Student: The site on this target, a CARDB domain-containing protein from an Archaeoglobales archaeon, combines strand backbone, greasy side chains and a partly polar helix. How can a nanobody satisfy hydrogen bonds and cover nonpolar surface at once?

The target sequence is: MQLVAEEIRLSNPSPEAGESIKVHVKIYNSGEALKNVWVFFYWVPELIFNNQQLKKYLNPEYEIHKEFFEEFNSNTQKTVTFDWTVKEGFKGLFVYAEIQGD

The starting nanobody is: QVQLQESGGGLVQSGGSLRLSCAASRNNYFILSMGWYRQAPGNQRELVASIFYTDRIKYVDSVKGRFTISRDIAENTVYLQMNSLNPEDTAVYYCKGSVLNGLEQRDYWGKGTQVTVSS

A model of the two together, with the target as the first chain:
């Protein structure tokens, strides 16, 4: 698996807590074709300087949205759009993917 | 970049034991899971065992009760204790690490270590 979020856009780039915004994410698959993949979106309340910090946010409290793809072909992109009510302390977003059944 | 180094393979008689080790290079990445896959000639690579950052473990049915996966979190190292080996376990064993860096998720593979079980 080799997925990357190439673009993340917020309808308001400086949102306040309690504000509802649209989030647009463009995901590129530079790896082999995937079947039955879940993509999850998380928010974080701190600046991330190393990726070990992400461990504590990979849980349901910080999950914003999830999207399922039956197929995600090699060298293709998919755009995901969702609404989110911004949480107090919001600093950033990260993405996580898993194959269904994992 | 994460590098995975396997060790502990070799030749063993049926009924014997081996312990495989896989060390991930020092890195700032979050390792979501580590595990073992094997490939015999003419077959596809198959999952043997995996351990997730939550300590959830998966085994293929054919090794349950014989193989045990474990890890040393501090050393970024995963182990596979293989007991009651039989000739059908003969394969190249590959270490896999799944890694998250916020905006990218990527699998890394070791070069493999040969396990040969003689009758």
């Amino acid at each position: 698996m080799q997925l990357v979020a190439e673009e993340i856009r917020l309808s308001n780039p400086s949102p306040e807590a309690g504000e509802s915004i649209k989030v647009h994410v463009k995901i590129y698959n530079s790896g082999e074709a995937l079947k039955n993949v879940w993509v999850f979106f998380y928010w974080v309340p701190e600046l991330i300087f190393n990726n070990q910090q992400l461990k504590k946010y990979l849980n349901p409290e910080y999950e914003i949205h999830k999207e399922f793809f039956e197929e995600f072909n090699s060298n293709t992109q998919k755009t995901v759009t969702f609404d989110w009510t911004v949480k107090e302390g919001f600093k950033g977003l990260f993405v996580y993917a898993e194959i269904q059944g994992d | 970049q994460v590098q995975l180094q396997e060790s502990g393979g070799g030749l063993v008689q049926s009924g014997g034991s081996l312990r495989l080790s896989c060390a991930a290079s020092r890195n700032n990445y979050f390792i979501l899971s580590m595990g073992w896959y094997r490939q015999a000639p003419g077959n596809q690579r198959e999952l043997v065992a995996s351990i997730f950052y939550t300590d959830r473990i998966k085994y293929v049915d054919s090794v349950k009760g014989r193989f045990t996966i474990s890890r040393d979190i501090a050393e970024n190292t995963v182990y596979l204790q293989m007991n009651s080996l039989n000739p059908e376990d003969t394969a190249v064993y590959y270490c896999k690490g799944s890694v998250l860096n916020g905006l990218e998720q990527r699998d890394y593979w070791g070069k493999g270590t040969q396990v040969t079980v003689s009758s």

Tutor: All structures and binding effects here come from prediction, not laboratory measurement. Numbering is sequential along each chain, without an antibody scheme. Initially, the binder's CDR3 loop pairs backbone to backbone with target M1, L3, A5 and V95. CDR1 meets the helical region around target Q52, and CDR2 reaches target L58, G101 and D102.

Student: How would E104F change the interaction with the target?

Tutor: It is predicted to weaken it greatly. Binder E104, in CDR3, rests against target V4. Phenylalanine might seem a natural partner for valine, but the variant has no reliable pose. Perhaps a rigid ring fits poorly where a flexible, polar side chain lies.

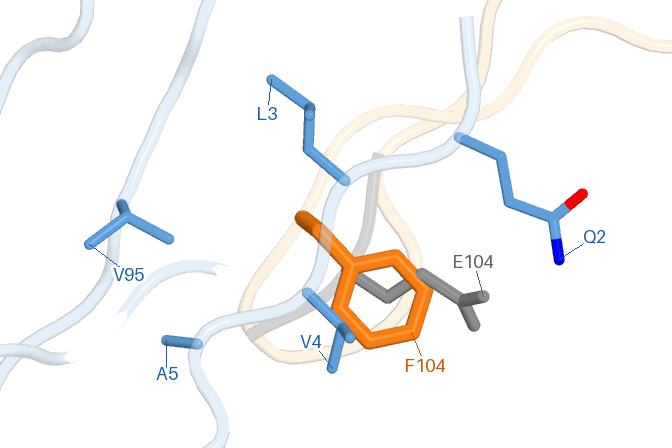
E104F is overlaid on the earlier pose near target Q2, L3 and V4, with the old side chain gray, the new one orange and target residues blue. Dashes in these pictures mark polar contacts in a single prediction; the text counts only contacts that most of the models share.

Student: Is Y29M together with E104R bad news for binding?

Tutor: Yes, very bad news in the prediction. Binder Y29, in CDR1, hydrogen-bonds through its backbone to target Q52, while E104 touches target V4. The pair removes a ring and reverses a charge, but with no dependable pose, neither change can be singled out.

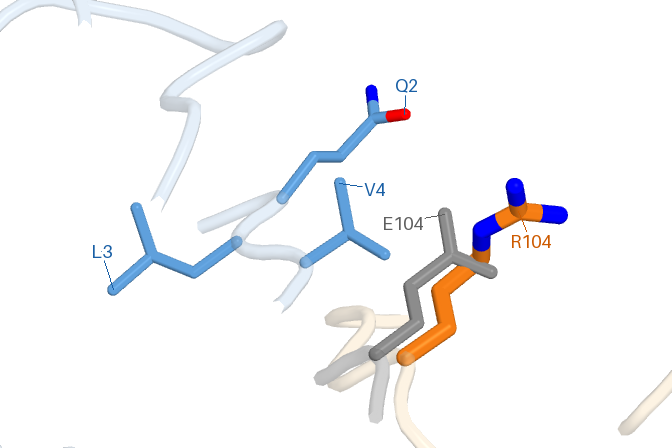
E104R is shown with target Q2, L3 and V4.

Student: Does the variant with N101R and L103Y outperform the current lead, still the starting design?

Tutor: No, it is predicted to underperform badly. In CDR3, N101 only grazes target N51 and L54, whereas L103 leans on target A5 and pairs with its backbone. Both replacements are larger, so crowding is possible, but the resulting pose is too uncertain to tell.

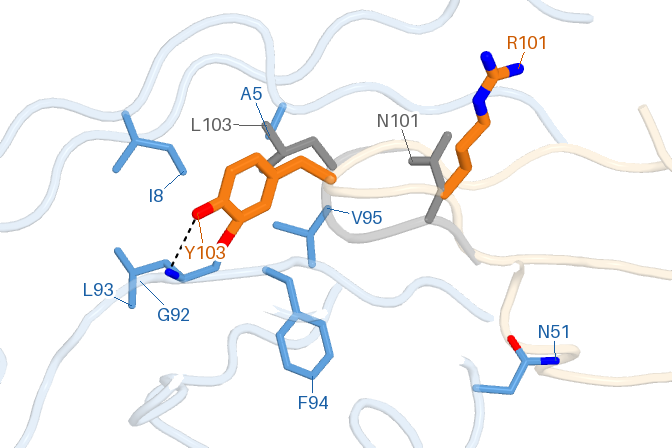
N101R and L103Y are shown with target A5, N51, F94 and V95.

Student: What is the net effect of L100Y?

Tutor: A large predicted loss in binding. Binder L100, in CDR3, nestles against target L54 and F94, a nonpolar patch. Tyrosine adds length and a hydroxyl, which may not fit there, and no convincing pose emerges.

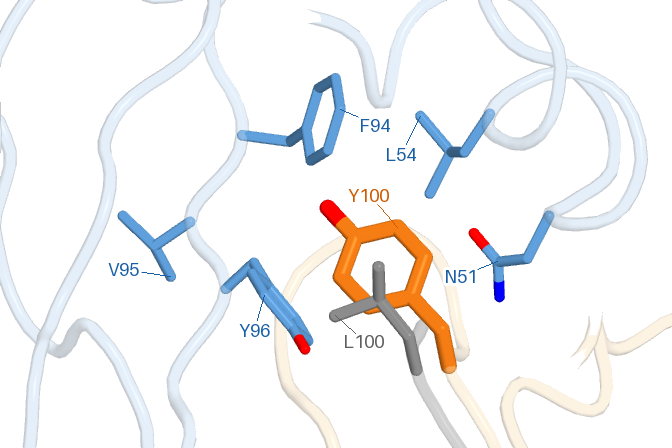
L100Y is overlaid on the earlier pose beside target L54, F94 and Y96.

Student: Does L100K retain less affinity than the current lead?

Tutor: Yes, less is predicted, though the drop is milder than with tyrosine. The pose is again uncertain. Lysine would bring a charge to target L54 and F94, so the two results suggest that this patch prefers a compact hydrocarbon side chain.

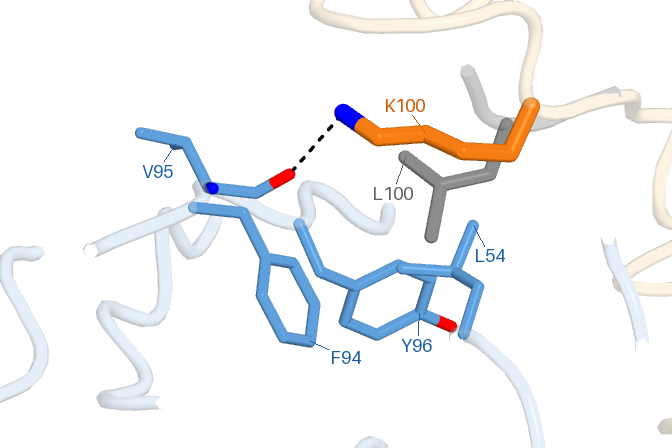
L100K is shown with target L54, F94 and Y96.

Student: How would Y29M with F52W change the interaction?

Tutor: They are predicted to strengthen it, and this design becomes the current lead. Binder M29 keeps the backbone bond to target Q52, which needs no particular side chain. In CDR2, F52 has no steady contact, while the larger W52 brushes target Y96 and D102. Binder F30 gains target L54, although binder K58 loses its salt bridge to target D102 and binder L103 its packing against target A5. Neither change can claim the gain alone.

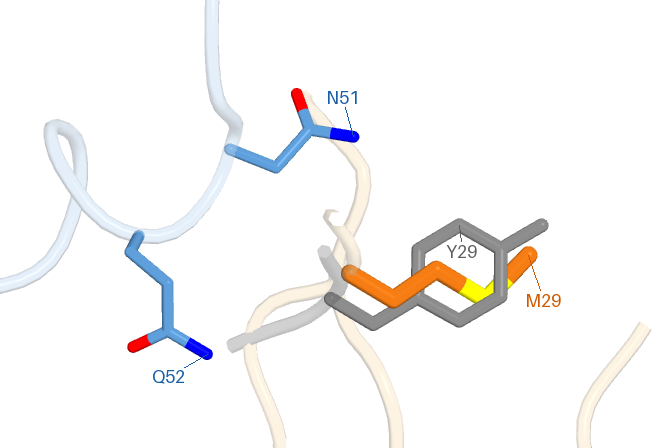
Y29M is shown with target N51 and Q52.

Student: Is G102V with Q105F bad news for binding?

Tutor: Yes, a severe loss is predicted, with no trustworthy pose. Both sit in CDR3. G102 pairs with the backbone of target V95. Q105 pairs with target L3, hydrogen-bonds to the backbone of target A97, and lies against target M1, Y96 and A97. Valine restricts backbone shape and phenylalanine lacks glutamine's amide, so either could be responsible.

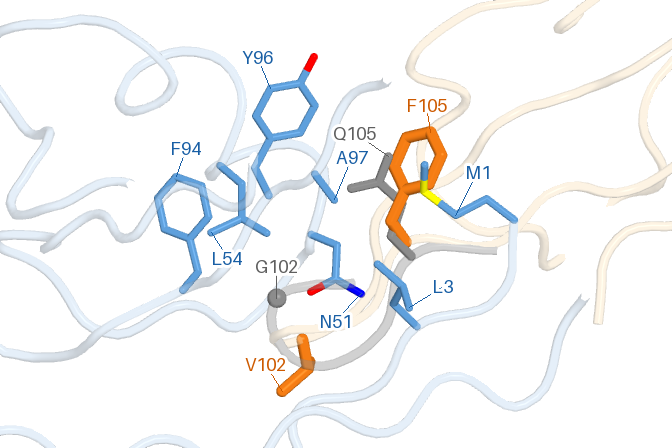
G102V and Q105F are overlaid on the earlier pose near target M1, L3, F94, Y96 and A97.

Student: Does F30M outperform the current lead?

Tutor: No, it falls far behind in predicted binding. Binder F30, in CDR1, covers target N51, L54, K55 and L58. Methionine is also nonpolar, yet yields no reliable pose, suggesting that the ring's broad, rigid face matters here.

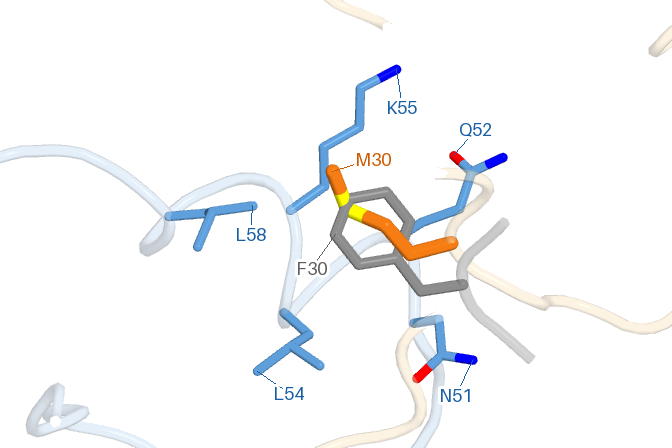
F30M is shown with target N51, L54, K55 and L58.

Student: What is the net effect of D107N?

Tutor: A large computed loss, and the pose becomes uncertain. Binder D107, in CDR3, sits against target M1 and hydrogen-bonds to its backbone. Asparagine is similar in size but neutral. The negative charge may suit the free amino group that begins this target chain, although a longer natural protein might not offer that group.

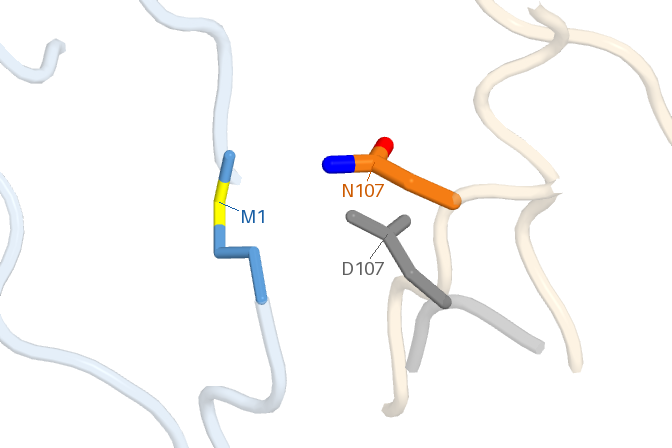
D107N is shown with target M1.

Student: Does the variant with L32I and R106P retain less affinity?

Tutor: Yes, far less is expected, with no dependable pose. Binder L32, in CDR1, contacts target Y96, and R106, in CDR3, contacts target Q2. Isoleucine branches closer to the backbone, while proline constrains it and could distort the paired strand. Their effects cannot be separated.

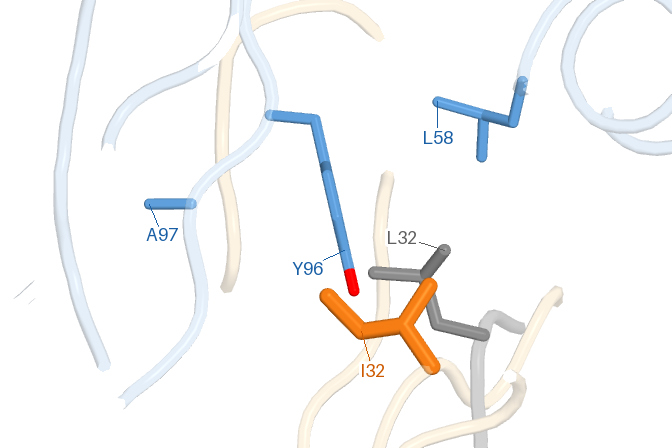
L32I is shown with target L58, Y96 and A97.

Student: How would Y53L change the interaction?

Tutor: It is predicted to strengthen it, so it joins the current lead. In CDR2, Y53 touches target K55 and L58 and hydrogen-bonds to the latter's backbone. Leucine gives up that bond but meets target N51, L54, K55 and L58 as the pose shifts. Binder F30 trades target N51 for I48, F49 and N50, while binder N28 and M29 lose their backbone bonds to target N51 and Q52. The smaller side chain may allow closer nonpolar packing that outweighs those bonds.

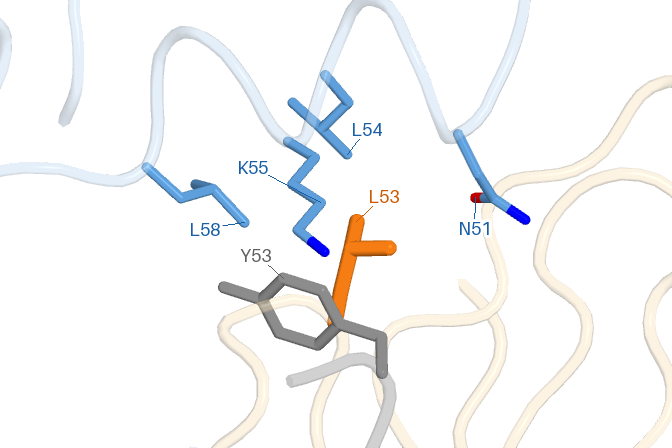
Y53L is shown with target N51, L54, K55 and L58.

Student: Is R106Y bad news for binding?

Tutor: Yes, predicted binding declines. Binder Y106 lies against target Q2 just as R106 does, so the contacts do not explain the loss. Arginine's charge or flexibility may suit this polar neighbor better.

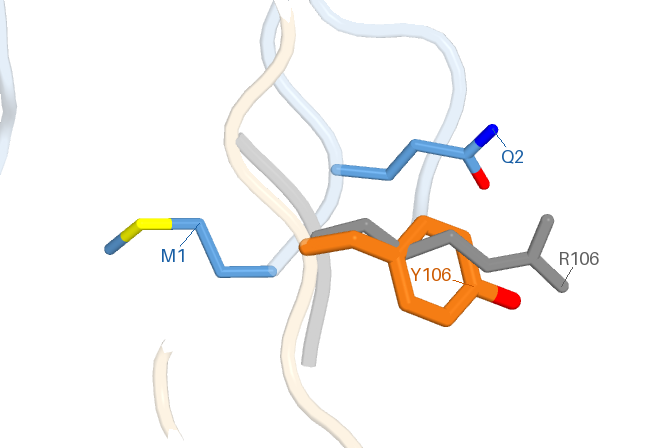
R106Y is shown with target M1 and Q2.

Student: Does E104R alone outperform the current lead?

Tutor: No, they are predicted to perform alike, and E104 stays. Here binder E104 hydrogen-bonds to target Q2 and touches V4, while arginine keeps only the V4 contact. Neither the bond nor the negative charge seems essential. Since this lead also carries M29, the earlier loss with Y29M and E104R apparently depends on the surrounding design.

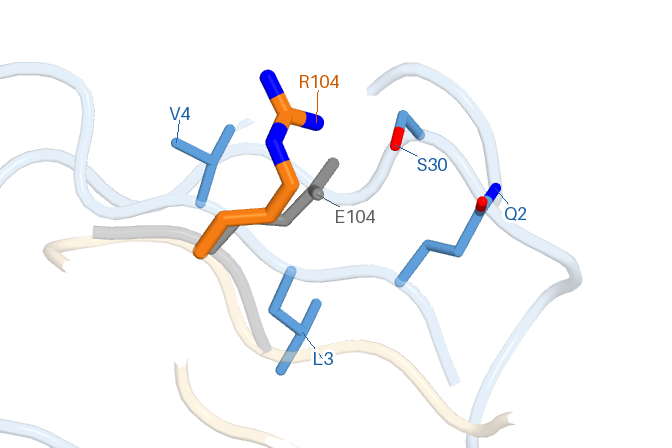
E104R is shown with target Q2, L3, V4 and S30.

Student: What is the net effect of I31Y?

Tutor: A predicted gain in binding, and the change enters the current lead. Binder position 31, in CDR1, bonds through its backbone to target N51 with either side chain, while binder W52 loses contact with target Y96. No new contact accounts for the gain, though tyrosine might help shape the loop.

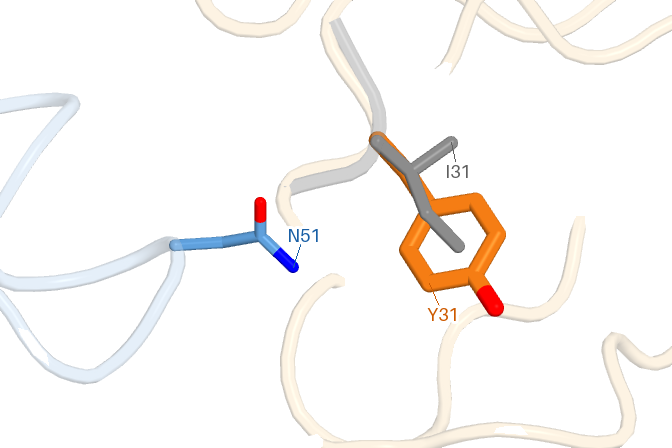
I31Y is shown with target N51.

Student: Does D55Q retain less affinity than the current lead?

Tutor: Yes, much less is predicted. Binder D55, in CDR2, forms a salt bridge with target K55. Glutamine is longer and uncharged, and the variant has no reliable pose, which suggests that this charge pair helps anchor the loop.

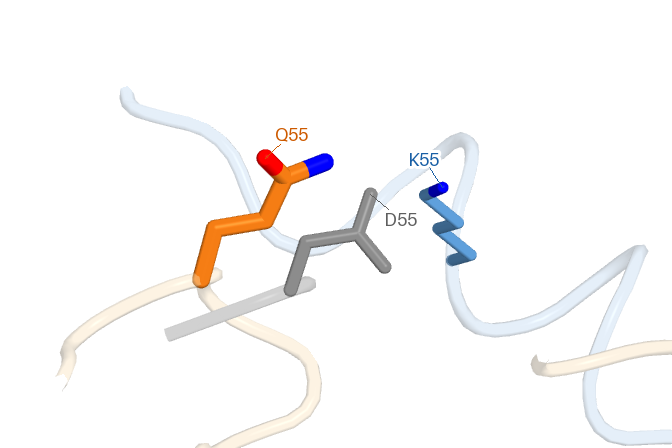
D55Q is shown with target K55.

Student: How would K58D change the interaction?

Tutor: It would weaken it sharply, by prediction. Binder K58, in CDR2, hydrogen-bonds to the backbone of target G101. Aspartate loses that bond and merely skims target D102, which binder W52 also stops contacting. A short acid probably lacks the reach and is repelled by the target's acidic end.

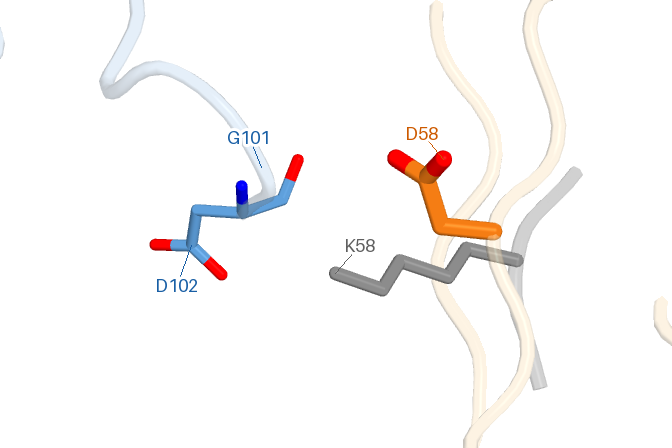
K58D is shown with target G101 and D102.

Student: Is R56N bad news for binding?

Tutor: Yes, the predicted loss is large. Binder R56, in CDR2, forms a salt bridge with target E98 and hydrogen-bonds to the backbone of target D102. Asparagine gives no convincing pose, plausibly because it has neither the length nor the charge to bridge them.

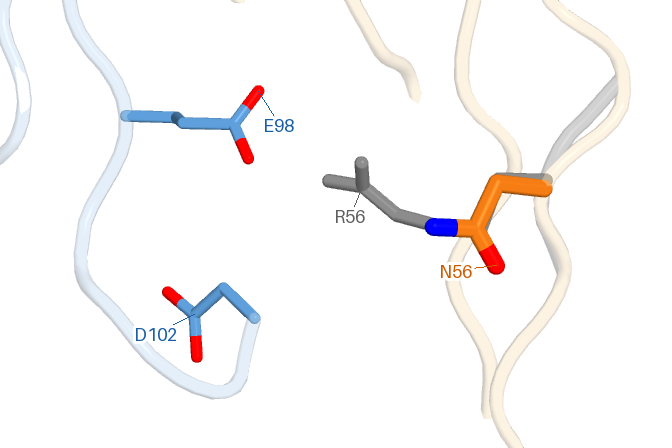
R56N is overlaid on the earlier pose beside target E98 and D102.

Student: Which design comes out best overall?

Tutor: The one carrying Y29M, I31Y, F52W and Y53L. Its predicted binding is far better than the start's, and its interface is modelled with confidence.

Its sequence is: QVQLQESGGGLVQSGGSLRLSCAASRNNMFYLSMGWYRQAPGNQRELVASIWLTDRIKYVDSVKGRFTISRDIAENTVYLQMNSLNPEDTAVYYCKGSVLNGLEQRDYWGKGTQVTVSS

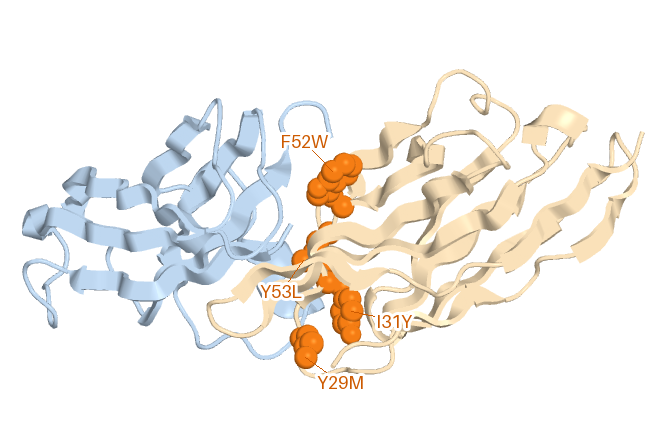
The final complex shows the target in pale blue, the binder in pale orange and side chains that differ from the start as orange spheres.

Student: So what does this target want from a binder?

Tutor: The predictions favor a CDR3 whose L103, Q105 and D107 pair with the backbone of target A5, L3 and M1. They favor an acid at binder 107 and arginine over tyrosine at 106, while 104 accepts glutamate or arginine in the later design.

For packing, they favor compact leucines at binder 100, against target F94, and at 53, against the target helix, with an aromatic ring at 30 over target I48, F49 and L54. Binder framework residues I73 and N76 also meet target N51. Binder Y31 and the M29 and W52 pair are favored for less clear reasons.

In CDR2 they favor matched charges: binder D55 opposite target K55, and long, basic R56 and K58 toward target E98, G101 and D102. Avoid neutralizing or reversing those charges, removing the ring at binder 30, adding charge at 100, or placing aromatic rings at 100, 104 or 106.